Antibody Fv variants against a bacterial polymerase beta nucleotidyltransferase domain-containing protein

Target sequence: MRIMSQDIRAYLSESMQSDLNKVLSVLEKYDAEKVIVYGSVARGDYKDESDLDICVEGLDNEYFFMALAECMMASEHSVSMTDMSNASGYFRERILRKGKTVYERNRFEKRSGIRAGESEQSV

Starting Fv: VH: QVQLVQSGAEVKKPGSSVKVSCKASGYTSTDYLMNWVRQAPGQGLEYLGIIIAEIGIANYNEKFKGRVTITADKSTSTAYMELSSLRSEDTAVYYCARDIIGRDDRGPGLDVWGQGTMVTVSS VL: DVVMTQSPLSLPVTLGQPASISCRSSQSLVHSYGKTYLYWFQQRPGQSPRRLIYQVSNRASGVPDRFSGSGSGTDFTLKISRVEAEDVGVYYCMQSKKLPLTFGQGTKLEIK

The predicted pose of the binder on its target:
Amino acid sequence: MRIMSQDIRAYLSESMQSDLNKVLSVLEKYDAEKVIVYGSVARGDYKDESDLDICVEGLDNEYFFMALAECMMASEHSVSMTDMSNASGYFRERILRKGKTVYERNRFEKRSGIRAGESEQSV
Amino acid sequence: QVQLVQSGAEVKKPGSSVKVSCKASGYTSTDYLMNWVRQAPGQGLEYLGIIIAEIGIANYNEKFKGRVTITADKSTSTAYMELSSLRSEDTAVYYCARDIIGRDDRGPGLDVWGQGTMVTVSS
Amino acid sequence: DVVMTQSPLSLPVTLGQPASISCRSSQSLVHSYGKTYLYWFQQRPGQSPRRLIYQVSNRASGVPDRFSGSGSGTDFTLKISRVEAEDVGVYYCMQSKKLPLTFGQGTKLEIK
């Protein structure tokens, strides 16, 4: 289960919203704790060809590469992904100040021990 | 219909480098996720690393970090593995193996393999 | 790294008889969303490896139905219901839950 910010998702184009949903499904599958969008998508001044810039928290380091690969393969927009633990200086500060949280696992999972739902698709 | 064709066998001296190529044909841009595996004579399979060809980001088995470089050229659908500071124990058949992530939601399953490239390191 | 351990390492089998190969992982291969990332490969003499089984029990395209996979968590089995001459080769299990990908040592199947 995931919670998404209504103030960013409500204003995304259909294509960017579709891609964000696909990326969040991948990251939930990999048990990420929190996902933050930053950059032009977070500001709302993006173009159709803009990157989807995301920062993740609580993603096991051993999964990061494969999670990124799956996000890129699932999305029509280019995906740029950073682990918050690797962000520093002004870059980290801007993500924390200007970023929009679009997913945070523990808001609902703490209530009943509900784990993330299965997001895998048949092919 | 995906085929992986590797460069020919090589004989190298200790301390030199080898660069093996792997050309993919018969499929779309989603086929640019490439793995490298080796097999010493009479031995088992050993993983070297992987590349996301579209963005050039690689992940390496720590055992080989510092000696292995994996790259890709999207325009020719060709991935490369370079192993430096060769030793006699690097004598092996080197394979590329590709997976299609997102289509089957299987993770890196190594479903298409190249024919292998024999690299012999001898004094 | 996830350590993969196969047994037996050598498996002489009478033609037409069943064969069974065990693979154990040093940690669970079950992902939090329920999928289990355990794979089986066959390498015939002089050939590249070929995927037989993906995600524990699913046969890859073109693999005969005499091959089956089973298991859960850390304990997995590849079975051949009736060994044929073409089944000679080395069989590897592999995990793909975590990088680096890791393989078992291999099981050499021979006709006795």

The site on this nucleotidyltransferase domain protein centred on a helix with a hydrophobic face made of Phe65, Met66, Leu68, Ala69, Met72 and Met73. Glu62, Tyr63 and Glu70 bordered that face, and Lys29 and Tyr30 lay on a neighbouring helix. In the starting Fv, the heavy chain covered most of the hydrophobic face, while the light chain met its Glu62 end and the neighbouring helix.

Antibody residues carry H: or L: for the heavy or light chain and are numbered sequentially along each; target residues have no prefix. All structures and effects on binding were predicted by a model, and none was measured. Each mutant was made from, and compared with, the best design so far, called the reference.

1. H:Ile101 to Gly removed a CDR-H3 side chain that had rested against Met73. The mutant scored below the starting Fv. Its pose was uncertain, but glycine probably gave up the hydrophobic contact and made the loop more flexible.

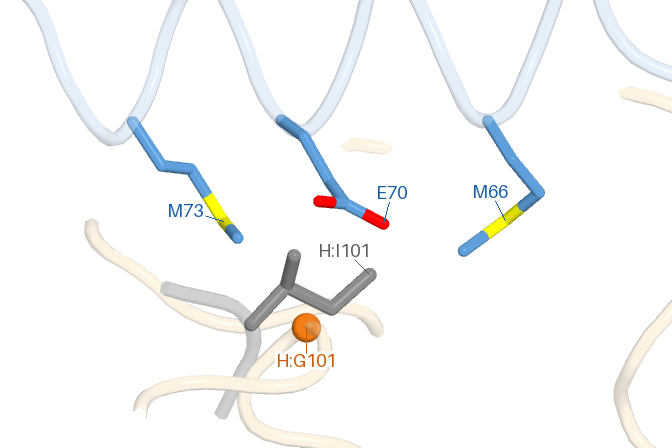
H:Ile101 to Gly beside Met66, Glu70 and Met73, with the old side chain gray, the new one orange and target residues blue. These views use one predicted model apiece and draw its polar contacts as dashes; the text follows the consensus of the predictions, so the two can differ.

2. H:Ile52 to Gln put an amide in CDR-H2, where isoleucine had touched Phe65, Leu68, Ala69 and Met72. The result was a predicted loss. The model could not place the mutant reliably; burying a polar group among side chains that offer it no good hydrogen bonds was a likely cost.

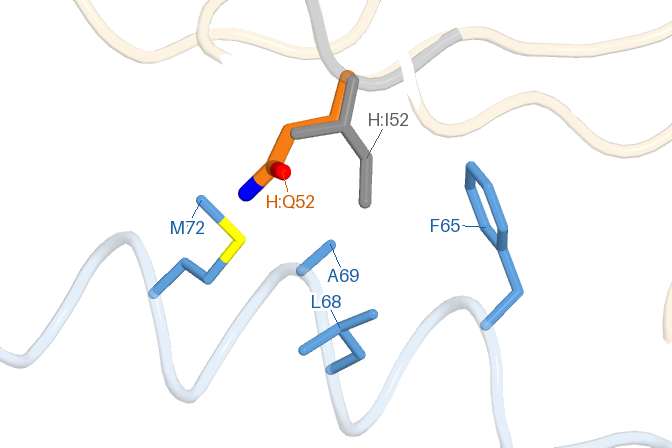
H:Ile52 to Gln, overlaid on the reference pose, with Phe65, Leu68, Ala69 and Met72.

3. H:Ile101 to Asn exchanged the residue lying against Met73 for a small polar one. This mutant ranked lower and gave no dependable structure. Together with the glycine result, it suggested that the position needed nonpolar bulk.

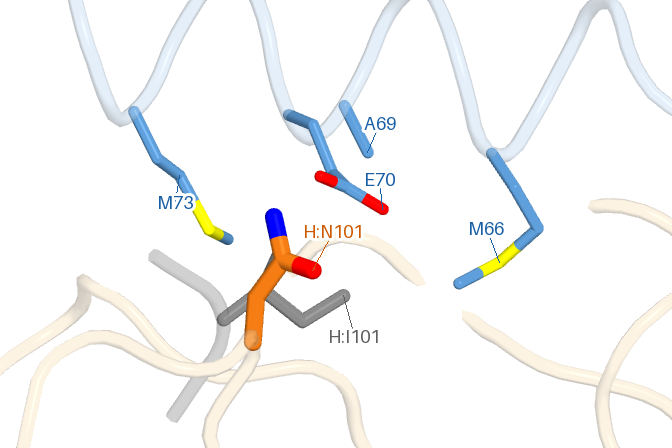
H:Ile101 to Asn with Met66, Ala69, Glu70 and Met73.

4. L:Leu99 to Met lengthened a CDR-L3 side chain that had packed against Phe65 and Met66. The modelled interaction got weaker, and the new contacts were unresolved. Methionine is also hydrophobic, so its flexibility or its lack of leucine's forked tip may have been responsible.

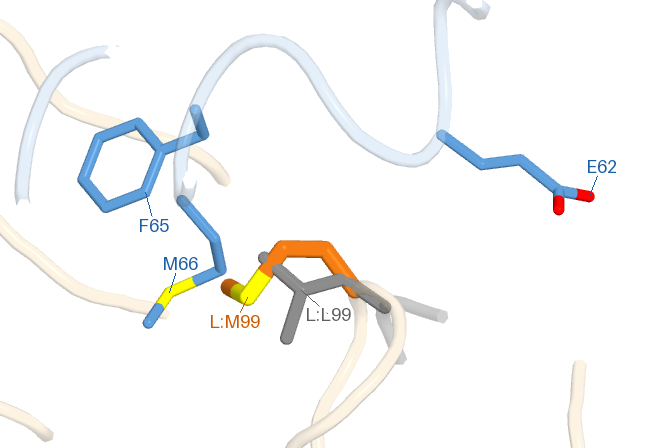
L:Leu99 to Met with Glu62, Phe65 and Met66.

5. L:Leu99 to Phe brought an aromatic ring to the same contact with Phe65 and Met66. The replacement was predicted to weaken binding. No trustworthy pose emerged. Although two phenyl rings can pack well together, this space may not have accommodated a broad, rigid group.

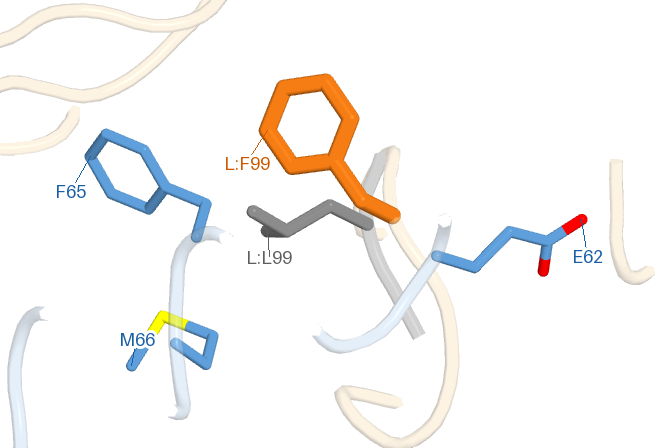
L:Leu99 to Phe, overlaid on the reference pose, with Glu62, Phe65 and Met66.

6. H:Glu54 to Lys reversed the charge of a CDR-H2 residue that had made no consistent contact with the target. This gave a predicted gain, and the mutant became the reference. The lysine hydrogen-bonded to the backbone of Met72 and Ser75, the pose shifted, and H:Leu33 came against Met73. Lysine can donate hydrogen bonds to the free carbonyls at the end of a helix, which glutamate cannot, and this probably helped. Removing a negative charge near Glu76 may also have contributed.

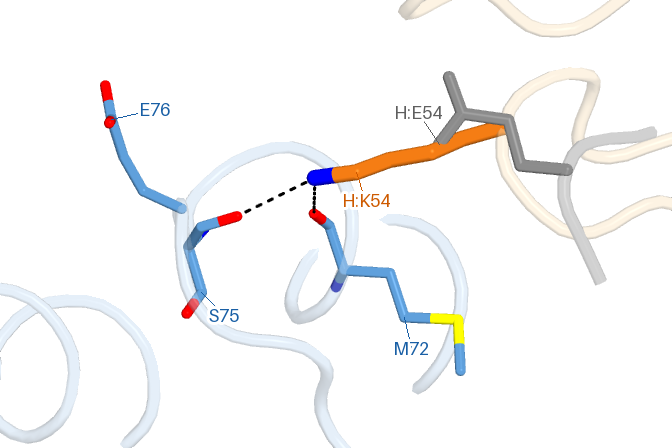
H:Glu54 to Lys with Met72, Ser75 and Glu76.

7. H:Ile50 to Leu moved the branch point of a CDR-H2 side chain that had leaned on Phe65. The mutant scored far below the new reference and could not be docked with confidence. Since the two residues have the same volume, shape was the likely issue.

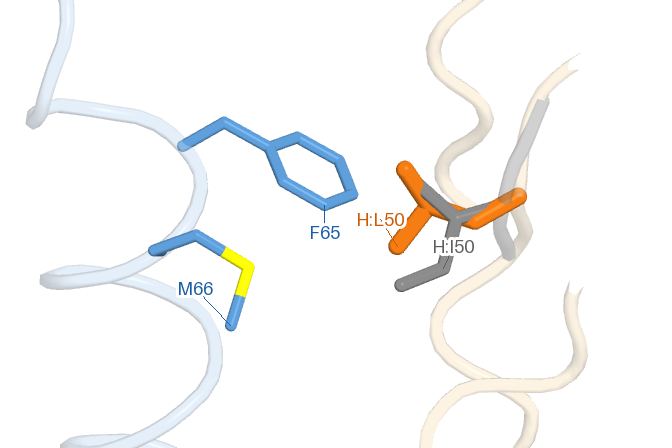
H:Ile50 to Leu, overlaid on the reference pose, with Phe65 and Met66.

8. L:Leu99 to Tyr placed a phenol where leucine had met Phe65 and Met66. A large predicted loss followed, with no settled binding geometry. The ring may have fitted poorly, as suspected for phenylalanine, and a buried hydroxyl would have needed a partner.

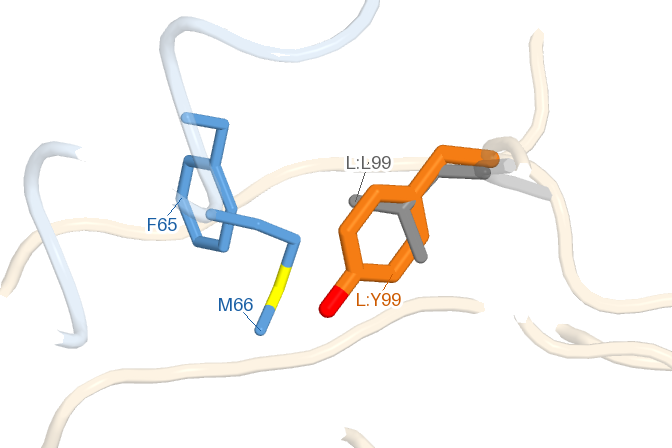
L:Leu99 to Tyr, overlaid on the reference pose, with Phe65 and Met66.

9. H:Asp31 to Asn neutralized a CDR-H1 residue that had only grazed Met73. The mutant ranked higher and was carried forward, with H:Lys54 retained. The asparagine formed a hydrogen bond to the Met72 backbone, while H:Ile52 picked up contact with Met72 and H:Ile55 with Leu68. As in mutant 6, the likely benefit came from trading an acid for a hydrogen-bond donor near the end of the helix.

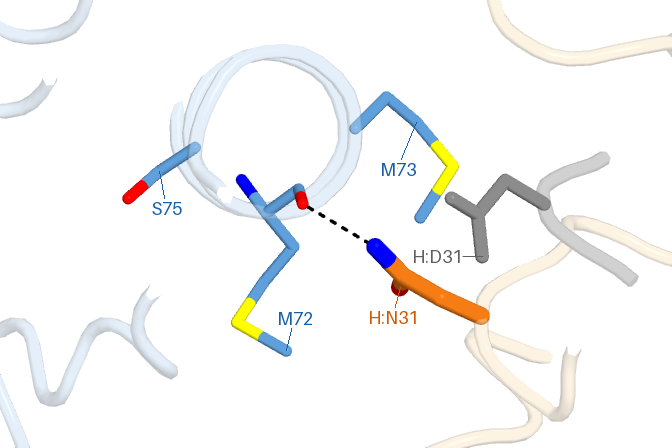
H:Asp31 to Asn with Met72, Met73 and Ser75.

10. H:Arg106 to Pro changed a CDR-H3 residue that had no persistent partner on the target. The modelled interaction became weaker. Proline brushed Lys29, Tyr30, Met66 and Glu70, and L:Tyr33 gained a hydrogen bond to the Glu28 backbone. These added contacts did not explain the loss; proline may have strained the loop, or a positive charge near Glu70 may have been useful.

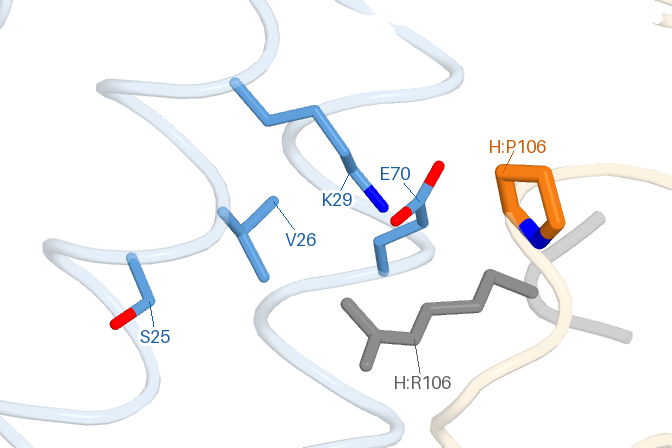
H:Arg106 to Pro with Ser25, Val26, Lys29 and Glu70.

11. H:Leu33 to Ile altered a CDR-H1 side chain that had covered Ala69 and Met73. The mutant ranked far lower, and its placement was unreliable. Branching closer to the backbone may have crowded the antibody's own residues or spoiled the fit against the helix.

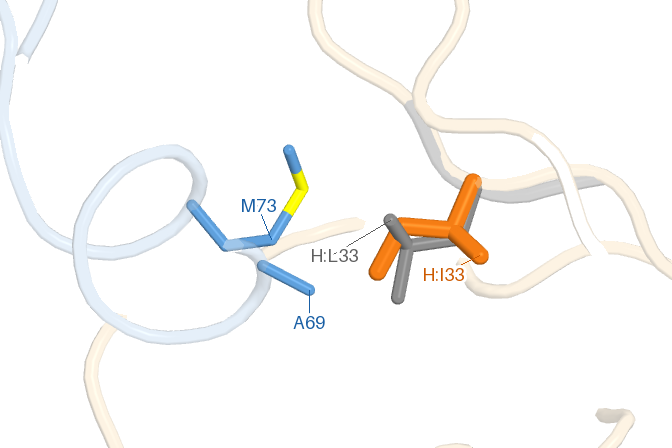
H:Leu33 to Ile, overlaid on the reference pose, with Ala69 and Met73.

12. H:Ile55 to Met introduced an unbranched chain in CDR-H2, where isoleucine had contacted Leu68 and Met72. It was predicted to weaken binding greatly. The new contacts could not be assigned, but the more compact, less mobile isoleucine plausibly held this part of the interface in shape.

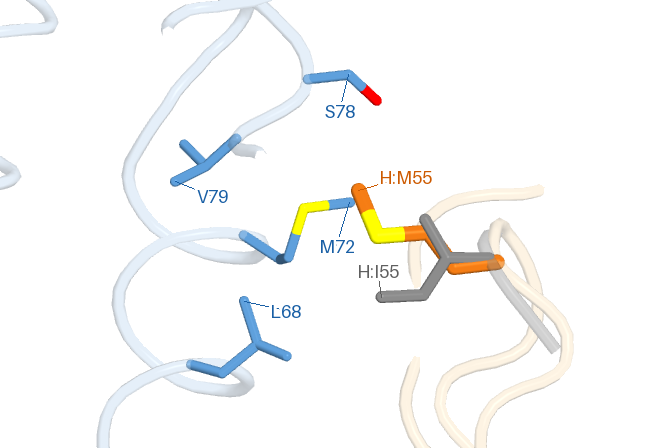
H:Ile55 to Met, overlaid on the reference pose, with Leu68, Met72, Ser78 and Val79.

13. H:Leu33 to Phe enlarged the residue facing Ala69 and Met73. The predicted loss was large, and the model found no convincing arrangement. Alanine lets a partner come close to the helix, and a ring may have prevented that close approach.

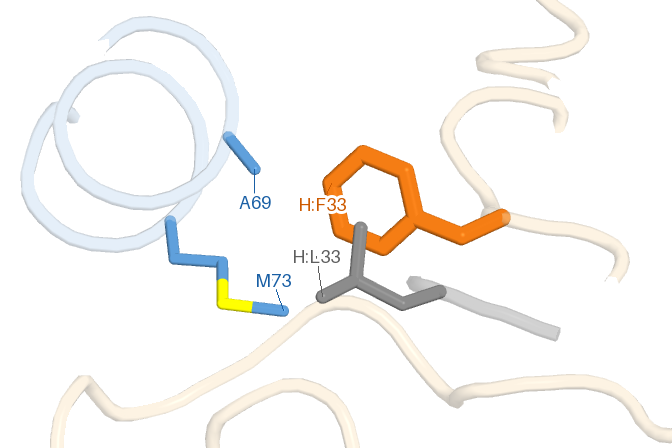
H:Leu33 to Phe with Ala69 and Met73.

14. L:Leu99 to Ile kept the volume of the side chain against Phe65 and Met66 while changing its branching. It scored far below the reference, with the pose left in doubt. With methionine, phenylalanine and tyrosine also disfavored, the position appeared to depend on leucine's particular shape.

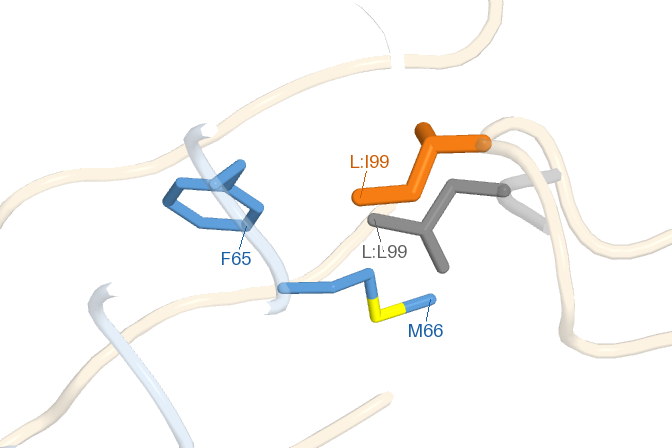
L:Leu99 to Ile with Phe65 and Met66.

15. H:Ile52 to Val trimmed one carbon from the residue seated among Phe65, Leu68, Ala69 and Met72. The modelled interaction got much weaker. No firm structure was obtained, though valine might have left a cavity. Read with the glutamine mutant, this pointed to a need for both reach and hydrophobicity.

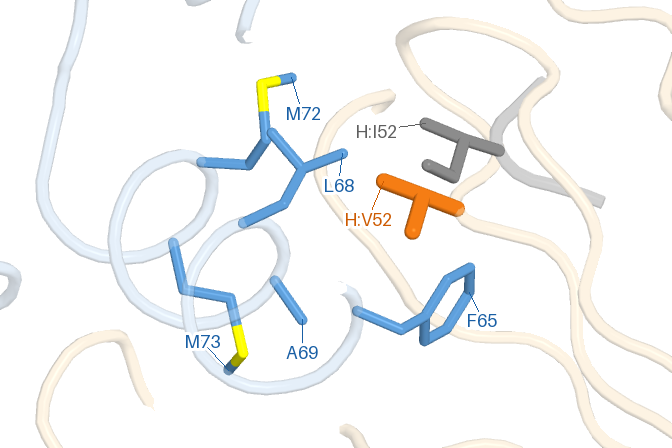
H:Ile52 to Val with Phe65, Leu68, Ala69, Met72 and Met73.

16. H:Leu33 to Trp set an indole where leucine had touched Ala69 and Met73. This mutant ranked much lower and lacked a well-defined pose. Crowding could account for both aromatic results here, while the isoleucine result suggested that shape mattered as well as size.

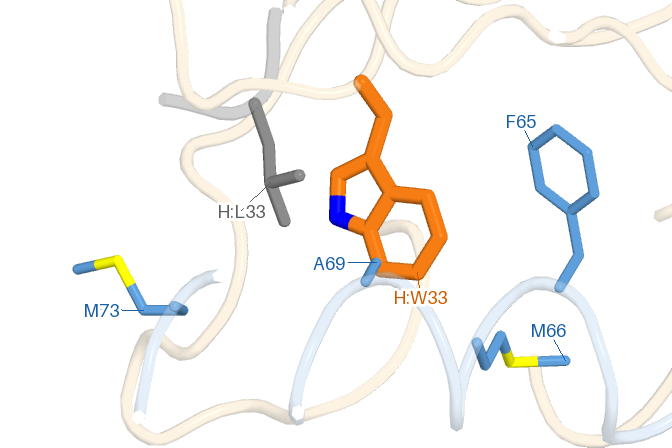
H:Leu33 to Trp with Phe65, Met66, Ala69 and Met73.

17. L:Tyr33 to Asp put a short acid in CDR-L1, where tyrosine had lain against Lys29 and hydrogen-bonded to the Ser25 backbone. The predicted gain was large, and the mutant became the reference. Aspartate kept the contact with Lys29, although H:Ile52 lost its packing against Met72 and L:Ser32 its hydrogen bond to the Lys29 backbone. The contacts alone did not account for the gain. Attraction to the lysine's positive charge was a plausible cause, but no salt bridge was seen.

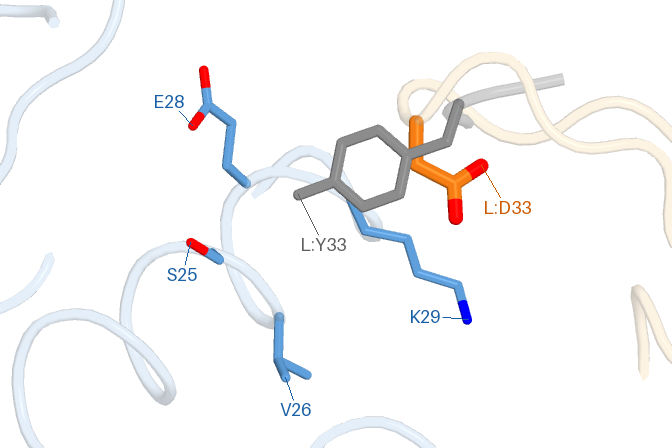
L:Tyr33 to Asp with Ser25, Val26, Glu28 and Lys29.

The best design combined H:Glu54 to Lys, H:Asp31 to Asn and L:Tyr33 to Asp. It ranked far higher than the starting Fv, and its interface was predicted with confidence.

Final Fv: VH: QVQLVQSGAEVKKPGSSVKVSCKASGYTSTNYLMNWVRQAPGQGLEYLGIIIAKIGIANYNEKFKGRVTITADKSTSTAYMELSSLRSEDTAVYYCARDIIGRDDRGPGLDVWGQGTMVTVSS VL: DVVMTQSPLSLPVTLGQPASISCRSSQSLVHSDGKTYLYWFQQRPGQSPRRLIYQVSNRASGVPDRFSGSGSGTDFTLKISRVEAEDVGVYYCMQSKKLPLTFGQGTKLEIK

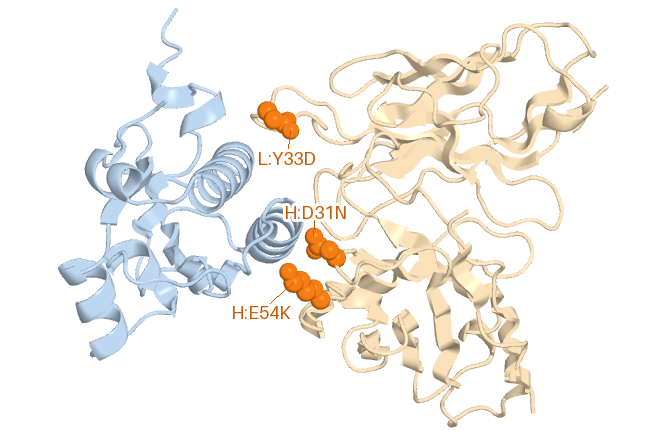
The final complex, with the target pale blue, the Fv pale orange and the side chains that differ from the start as orange spheres.

The predictions favored a closely fitted aliphatic surface over the target's hydrophobic helix. In the final model, H:Ile50, H:Ile52, H:Ile57 and L:Leu99 surrounded Phe65 along with H:Asn59, H:Ile55 covered Met72, and H:Leu33 and H:Ile101 met Met73. Isoleucine was preferred at H:50, H:52, H:55 and H:101, and leucine at H:33 and L:99, over every alternative tried.

Around that core, the predictions favored polar side chains matched to their surroundings. Near the Met72 end of the helix, this meant hydrogen-bond donors at H:31 and H:54 in place of acids, although their backbone hydrogen bonds were not evident in the final model. Beside Lys29, it meant a small acid at L:33. L:His31, L:Ser32 and L:Tyr37 also contacted Lys29, H:Arg103 hydrogen-bonded to the Met73 backbone, and L:Lys98 formed a salt bridge with Glu62, but none of these was tested by replacement.

The changes to avoid, by these predictions, were aromatic rings at H:33 and L:99, smaller or polar residues at H:52 and H:101, and proline at H:106. Even exchanges among leucine, isoleucine, valine and methionine, usually considered conservative, brought predicted losses wherever they were tried in the core.